# Shaping a helical minibinder for the mercuric resistance regulator

A lone methionine lies midway along a leucine-rich helix in the mercuric resistance operon regulatory protein of Pseudomonadota. That helix and a neighbouring hydrophobic segment form the site for a 74-residue, two-helix minibinder. Every structure and outcome described here is a computer prediction, and none has been measured.

Target sequence: MKKAVHAVEAGDRMTVGRLAKAAGVGVETIRYYQGRGLLPIPKSTDGFRRYPASMIERIGFIKRAQGLGFSLDEVASLLDLEDGRNRRAIQSVTRKRLQQIDEKLGDLQRMQLALRDLLDQCEATGHAHPCPIIAALLRTAAQSPDASRA

Starting binder: NELIRKYKQLLRATREVIRALEEALRHVQAAPDPGPDREAMIRILRFFIREHKRFEREVEQDLRDAQAFAAAMQ

Computed backbone of the complex, before any changes:
């Protein structure tokens, strides 16, 4: 399924049945989206319609937008913008990911400094008393996986 | 590519934290005066080690994905 996320696939060989299976929808849903103008209808070659792998991502986008409450007309408007803006959308997602990485790097650096201080204090005293760093770890909570909410 | 460079930096930083956590765990386990908090400290340190090793694997996968994407764009 990861390959379906990349738009660089040479996927002009997929039947409508394989597209439906890969996208997790029924063929009737694909035909419905085509009838609403959300998906192109490829020309028939050798009696078969062949669908590029990029349509897996397009169907996924349509489903996610509908799940968020967008009407199909609104989804059509979003698709028109995306078709002309794929490079900008990639840059925007990349920029957001870089910000997330920078935040995590900061967290790791703070933890590294706290742990180094702990080790220095414990070596100097020879005791495993509750160091301020263990208290700080408890205070910041081991449950800071806010990535599930992003 | 800046994204690849940042993932490599993140991976190194994660590994350094794991090493520091493991060293702290050894010191707590070897302490001659265990105190009433020792077992809680061990559990907390083991939890953080486990979580950061999981995060390391995720970053390794993200780095591989970023490298594959960059190669496909050439």
């Amino acid at each position: 399924m990861k390959k379906a996320v990349h738009a660089v696939e040479a996927g002009d060989r997929m039947t409508v049945g394989r597209l439906a299976k890969a996208a997790g929808v029924g063929v009737e849903t694909i035909r419905y989206y085509q009838g609403r103008g959300l998906l192109p209808i490829p020309k028939s070659t050798d009696g078969f319609r062949r669908y590029p792998a990029s349509m897996i991502e397009r169907i996924g986008f349509i489903k996610r937008a509908q799940g968020l409450g967008f009407s199909l007309d609104e989804v059509a408007s979003l698709l028109d913008l995306e078709d002309g803006r794929n490079r900008r959308a990639i840059q925007s997602v990349t920029r957001k990911r870089l910000q997330q990485i920078d935040e995590k790097l900061g967290d790791l650096q703070r933890m590294q400094l706290a742990l180094r201080d702990l080790l220095d204090q414990c070596e100097a005293t020879g005791h495993a008393h509750p160091c301020p760093i263990i208290a700080a770890l408890l205070r910041t909570a081991a449950q800071s996986p806010d990535a599930s909410r992003a | 590519n800046e994204l690849i460079r940042k993932y490599k930096q993140l991976l190194r930083a994660t590994r350094e934290v794991i090493r520091a956590l493991e060293e702290a765990l050894r010191h707590v386990q070897a302490a001659p005066d265990p105190g009433p908090d020792r077992e809680a400290m061990i559990r907390i340190l083991r939890f953080f080690i486990r979580e950061h090793k999981r995060f390391e694997r995720e970053v390794e996968q993200d780095l591989r994905d970023a490298q594959a994407f960059a190669a496909a764009m050439q």

The binder's first helix runs along the site. Its L3, L10, V17 and L21 meet a nonpolar stripe formed by target L98, I101, L105, L108, M111 and L115, and its K6 forms a salt bridge with target D102. The second helix reaches target K104, M111, P130, I134 and L137. Each variant carries one substitution in the binder and is compared with its parent, the best design up to that point.

## 1. M73E

Glutamate in place of M73, at the end of the second helix, is predicted to improve binding. The methionine only grazes target V8, and the glutamate has no lasting partner. The pose shifts, however, and binder D62 gains a salt bridge with target R97, so the benefit may be indirect. M73E is carried forward.

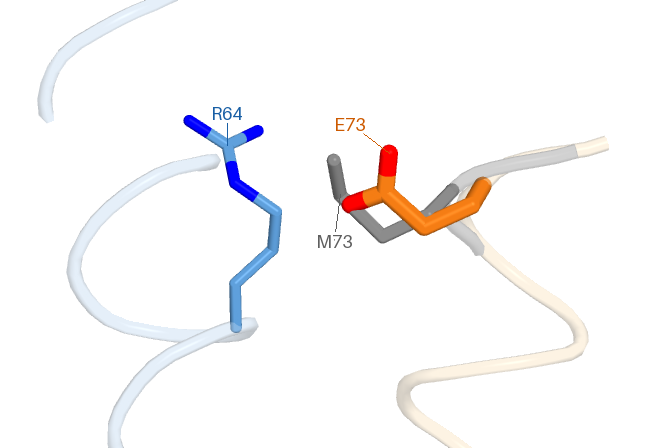
M73E near target R64, with the old binder laid onto the new pose, the old side chain gray, the new one orange and the target blue. These views use one predicted model apiece and draw its polar contacts as dashes; the text counts only contacts that most of the models share.

## 2. F69I

With F69I, predicted binding is essentially unchanged. Neither the parent's phenylalanine nor the isoleucine holds a steady target contact from this spot late in the second helix. The aromatic ring appears dispensable when another hydrophobic group replaces it. The parent is kept.

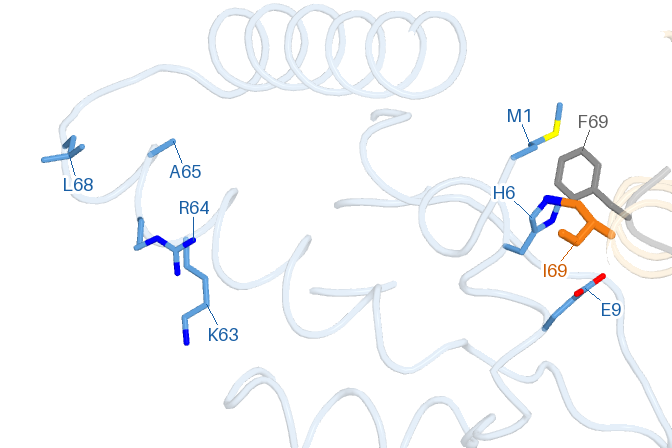
F69I with target residues including H6, R64 and L68.

## 3. D37L

Changing D37 to leucine makes a far poorer predicted binder. The aspartate, early in the second helix, rests against P130 in a target loop, whereas the variant cannot be placed reliably. Aspartate often stabilizes the start of a helix, a role that leucine may be unable to fill here.

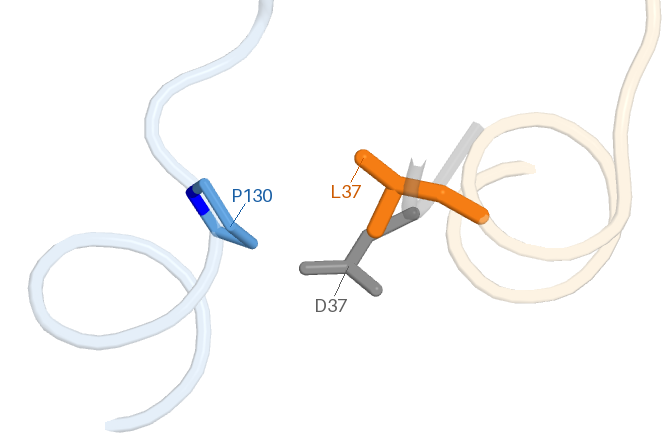
D37L beside target P130, overlaid on the parent's pose.

## 4. F48L

F48L leaves predicted affinity about where it was. From the second helix, the phenylalanine touches target M111, L137 and A141. Leucine keeps the latter two and trades M111 for T140. In the shifted pose, binder L21 picks up target M111 and binder L45 settles against target L137, which may compensate for the missing ring. The substitution is not adopted.

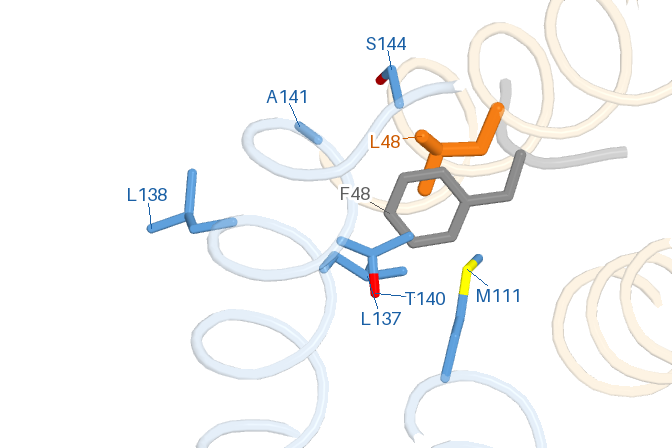
F48L among target M111, L137, T140 and A141.

## 5. H52I

When H52 becomes isoleucine, predicted affinity falls sharply. This second-helix histidine lies against target M111, and no dependable pose emerges without it. A methionine partner might seem to invite an aliphatic side chain, but the flat, polar ring may fit in a way that branched isoleucine cannot.

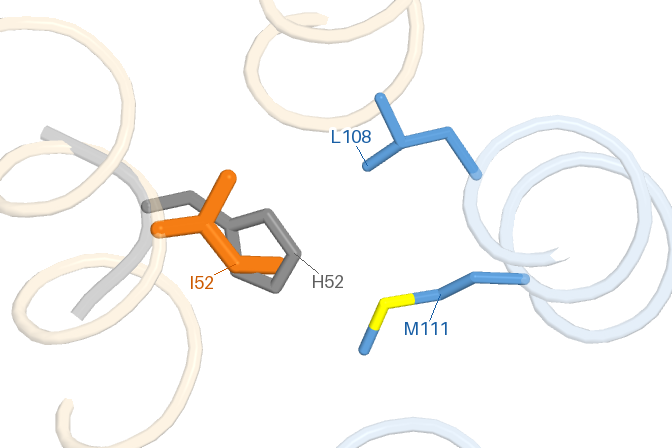
H52I on the parent's pose, with target L108 and M111.

## 6. F69E

F69E is predicted to impair binding severely. The variant has no trustworthy placement, yet F69 has no steady target contact to lose, so contacts do not explain the result. Since isoleucine is tolerated here, the position may need nonpolar character or may be unsuited to a negative charge.

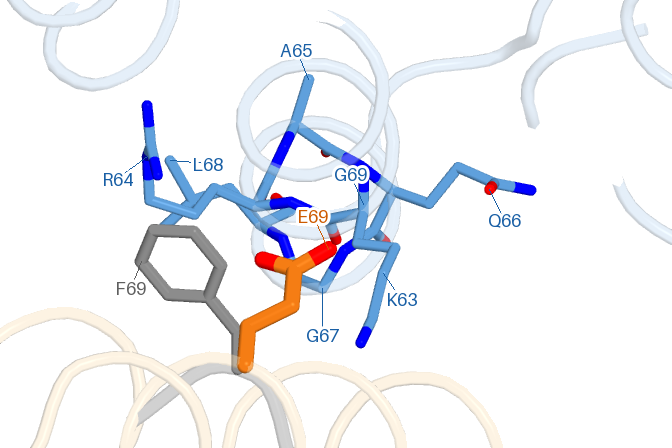
F69E on the parent's pose, near target residues K63 through G69.

## 7. L21K

Lysine at position 21 greatly reduces predicted binding. The parent's L21, in the first helix, sits against target L115, while the variant finds no convincing pose. A likely reason is the cost of stripping water from a charged group to bury it against the hydrophobic stripe.

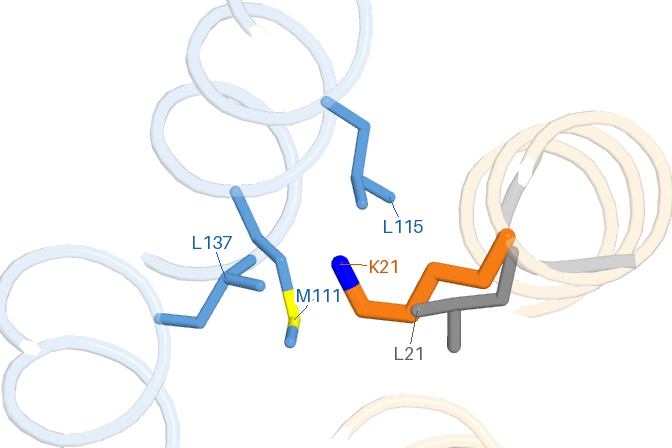
L21K on the parent's pose, with target M111, L115 and L137.

## 8. E58M

The E58M variant is a much poorer predicted binder. E58, in the second helix, merely brushes target S148, too little contact to explain why the variant's placement becomes uncertain. The glutamate might instead support the binder's own helix through charge pairing.

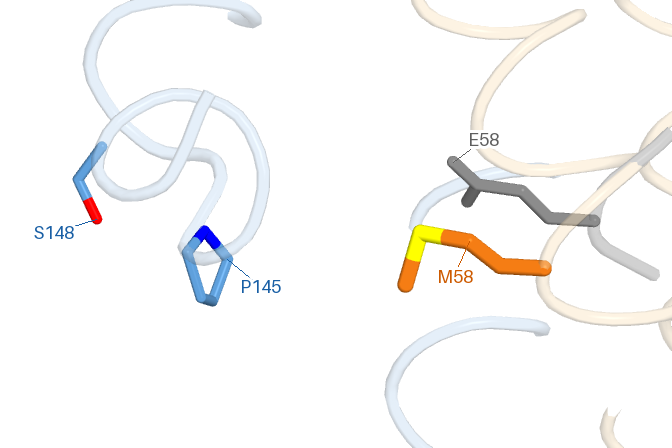
E58M near target P145 and S148.

## 9. D65S

Predicted affinity holds roughly steady with D65S. Neither side chain engages the target consistently from this second-helix position. The pose moves, bringing binder D37 against target I134 and binder L45 against target L137, but added contacts need not bring a net gain. The parent stays.

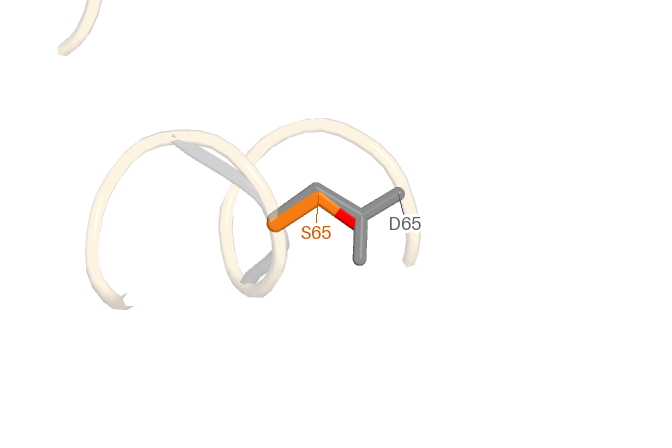
D65S with the old binder laid onto the new pose and no target residue close enough to draw.

## 10. E51H

Exchanging E51 for histidine makes little difference to predicted binding. The second-helix glutamate has no stable target partner, and histidine only skims target A150. A shift adds packing of binder M41 on target I133 and binder L45 on target L137, again without evident benefit. The parent still carries M73E alone.

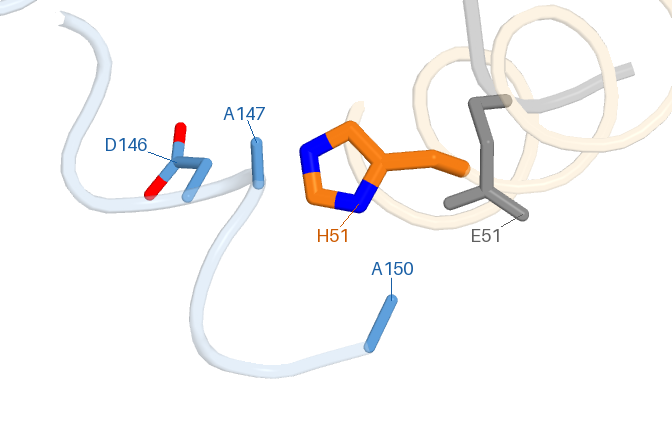
E51H with target D146, A147 and A150.

## 11. E2R

Predicted affinity decreases with E2R, a charge reversal at the start of the first helix. Both side chains touch target L98, but the pose shifts and the salt bridge between binder D62 and target R97 disappears. That loss, far from the substitution in sequence, may account for the decline.

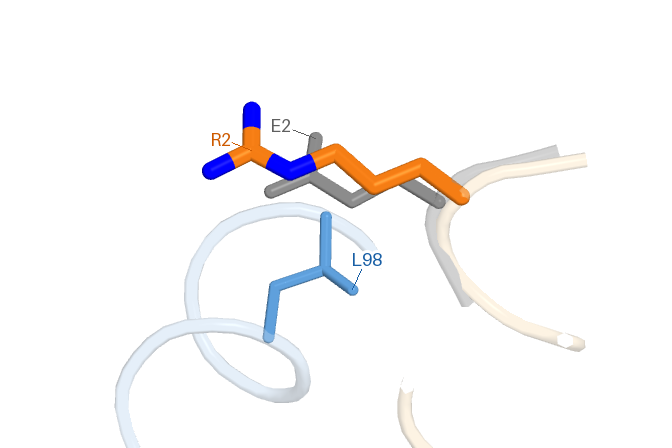
E2R beside target L98, with the old binder laid onto the new pose.

## 12. D62F

With D62F, predicted binding is strongly reduced. Phenylalanine cannot replace the salt bridge from this second-helix aspartate to target R97, and the variant has no reliable pose. Together with M73E and E2R, this suggests that the charge pair is useful in this parent, although the ring's bulk could also be at fault.

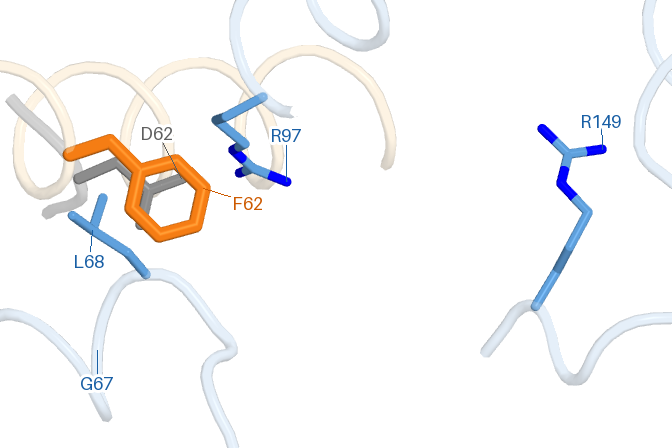
D62F with target G67, L68, R97 and R149.

## 13. Q9Y

Tyrosine in place of Q9 gives a far poorer predicted binder. The first-helix glutamine leans on target L105, whereas the variant's position is unresolved. Tyrosine can pack well against leucine in general, but its rigid ring may not fit where a flexible glutamine does.

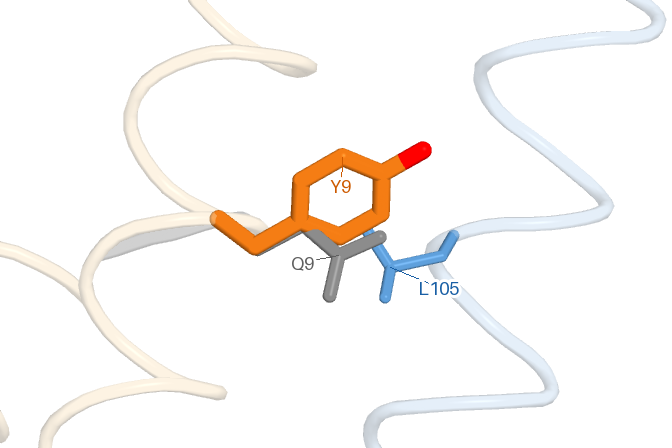
Q9Y beside target L105, overlaid on the parent's pose.

## 14. L45M

L45M is predicted to impair binding. The second-helix leucine makes light contact with target L137, and methionine keeps no steady contact in the shifted pose. So small a loss is an incomplete explanation, and leucine's shape may also help the binder's helices pack together.

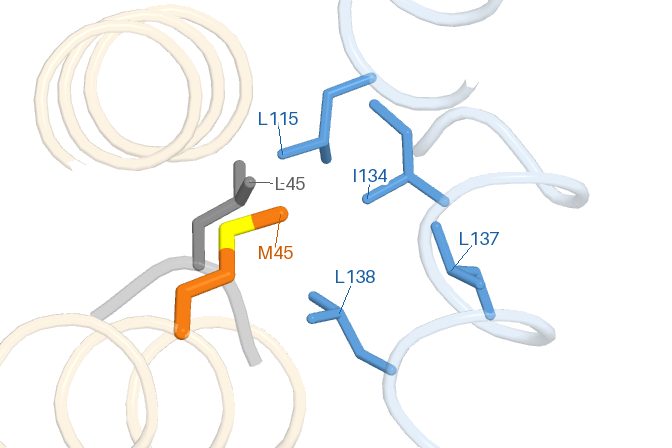
L45M with target L115, I134, L137 and L138.

## 15. L3K

Predicted affinity falls steeply when L3 becomes lysine. Near the start of the first helix, leucine covers target L98, and with lysine no credible pose is found. As with L21K, a charge probably suits the nonpolar stripe poorly.

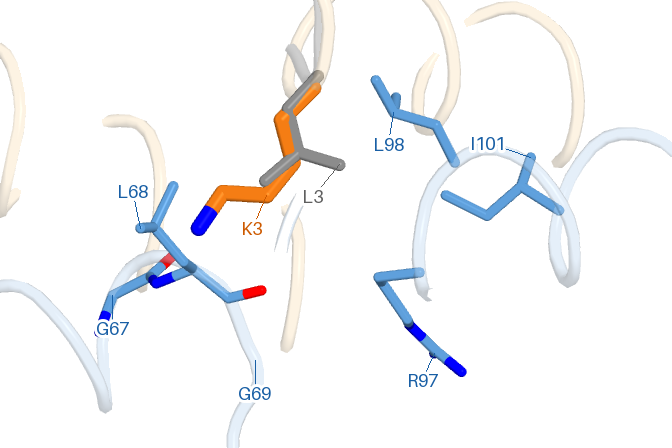
L3K on the parent's pose, with target residues including R97, L98 and I101.

## 16. H27N

H27N brings a large decrease in predicted affinity. Late in the first helix, the histidine spans target L119, C122 and E123, while the variant cannot be positioned with confidence. Asparagine retains hydrogen-bonding groups but offers less surface, so the ring's packing may be what matters.

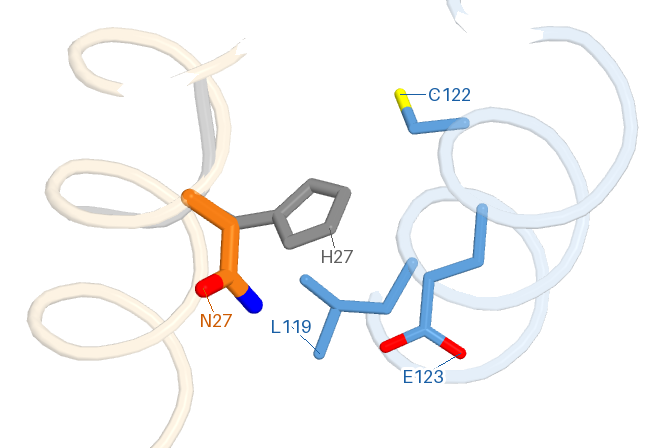
H27N on the parent's pose, with target L119, C122 and E123.

## 17. A20L

A20L yields a better predicted binder. The first-helix alanine reaches only target L115, whereas leucine also meets Q112, R116 and L119. The pose adjusts, and binder E16 gains packing against target Q112 and a salt bridge with target R116. The larger side chain seems to fill space that alanine leaves open. A20L joins M73E in the parent.

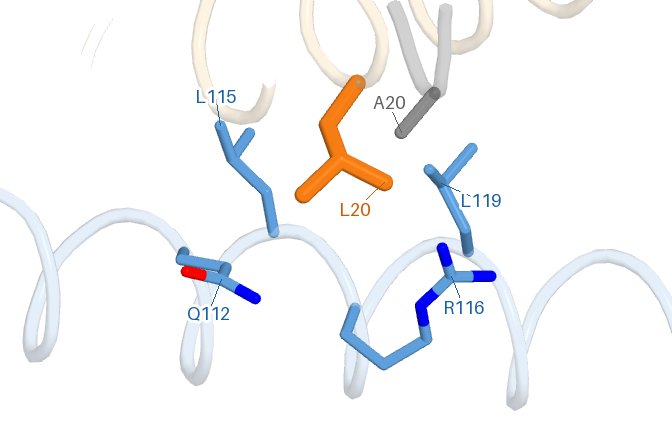
A20L among target Q112, L115, R116 and L119.

## 18. M41A

Predicted affinity rises when M41, in the second helix, is trimmed to alanine. Both residues touch target I134, and the gains appear nearby: binder V28 now meets target I133 and I134, and binder D33 meets target P130. Removing bulk plausibly lets the turn between the binder's helices approach the target. M41A is kept.

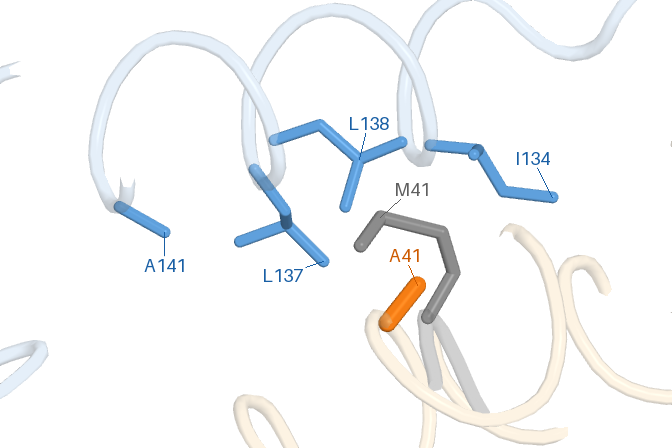
M41A with target I134, L137, L138 and A141.

## What this target asks of a binder

The best design is A20L+M41A+M73E, a far better predicted binder than the start, with a confidently modelled interface.

Its sequence: NELIRKYKQLLRATREVIRLLEEALRHVQAAPDPGPDREAAIRILRFFIREHKRFEREVEQDLRDAQAFAAAEQ

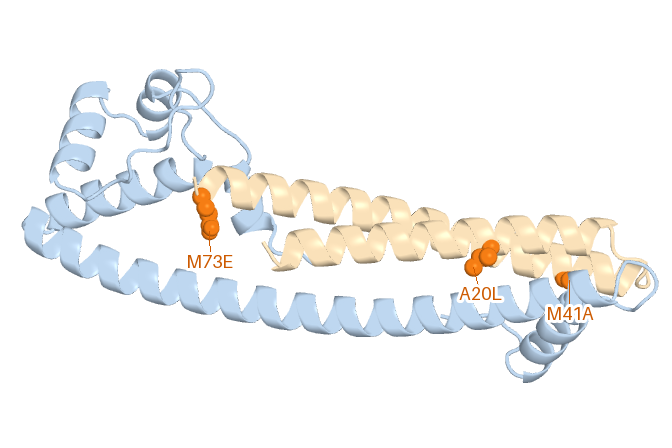
The whole complex, with the target pale blue, the binder pale orange and the side chains of A20L+M41A+M73E as orange spheres.

The predictions favor a continuous hydrophobic face on the first helix, with binder L3, L10, V17, L20 and L21 covering the target stripe from L98 to L115. Charges suit its edges, where binder K6 pairs with target D102 and binder E16 with target R116. Histidine is preferred to the alternatives tried at binder position 27, against target L119 and C122, and at position 52, against target M111.

The preferred size depends on location. Leucine is favored over alanine at binder position 20, but alanine over methionine at 41, where the neighbouring V28 and D33 close in on the target between P130 and I134. Leucine suits binder position 45 beside target L137, and position 48 accepts phenylalanine or leucine. Away from the main site, the predictions favor glutamate at 73 and a nonpolar residue at 69.

They argue against lysine at binder positions 3 and 21, arginine at 2 and tyrosine at 9. They also disfavor the hydrophobic replacements tried for binder D37, E58 and D62, even though the last two make no steady target contact in the best design.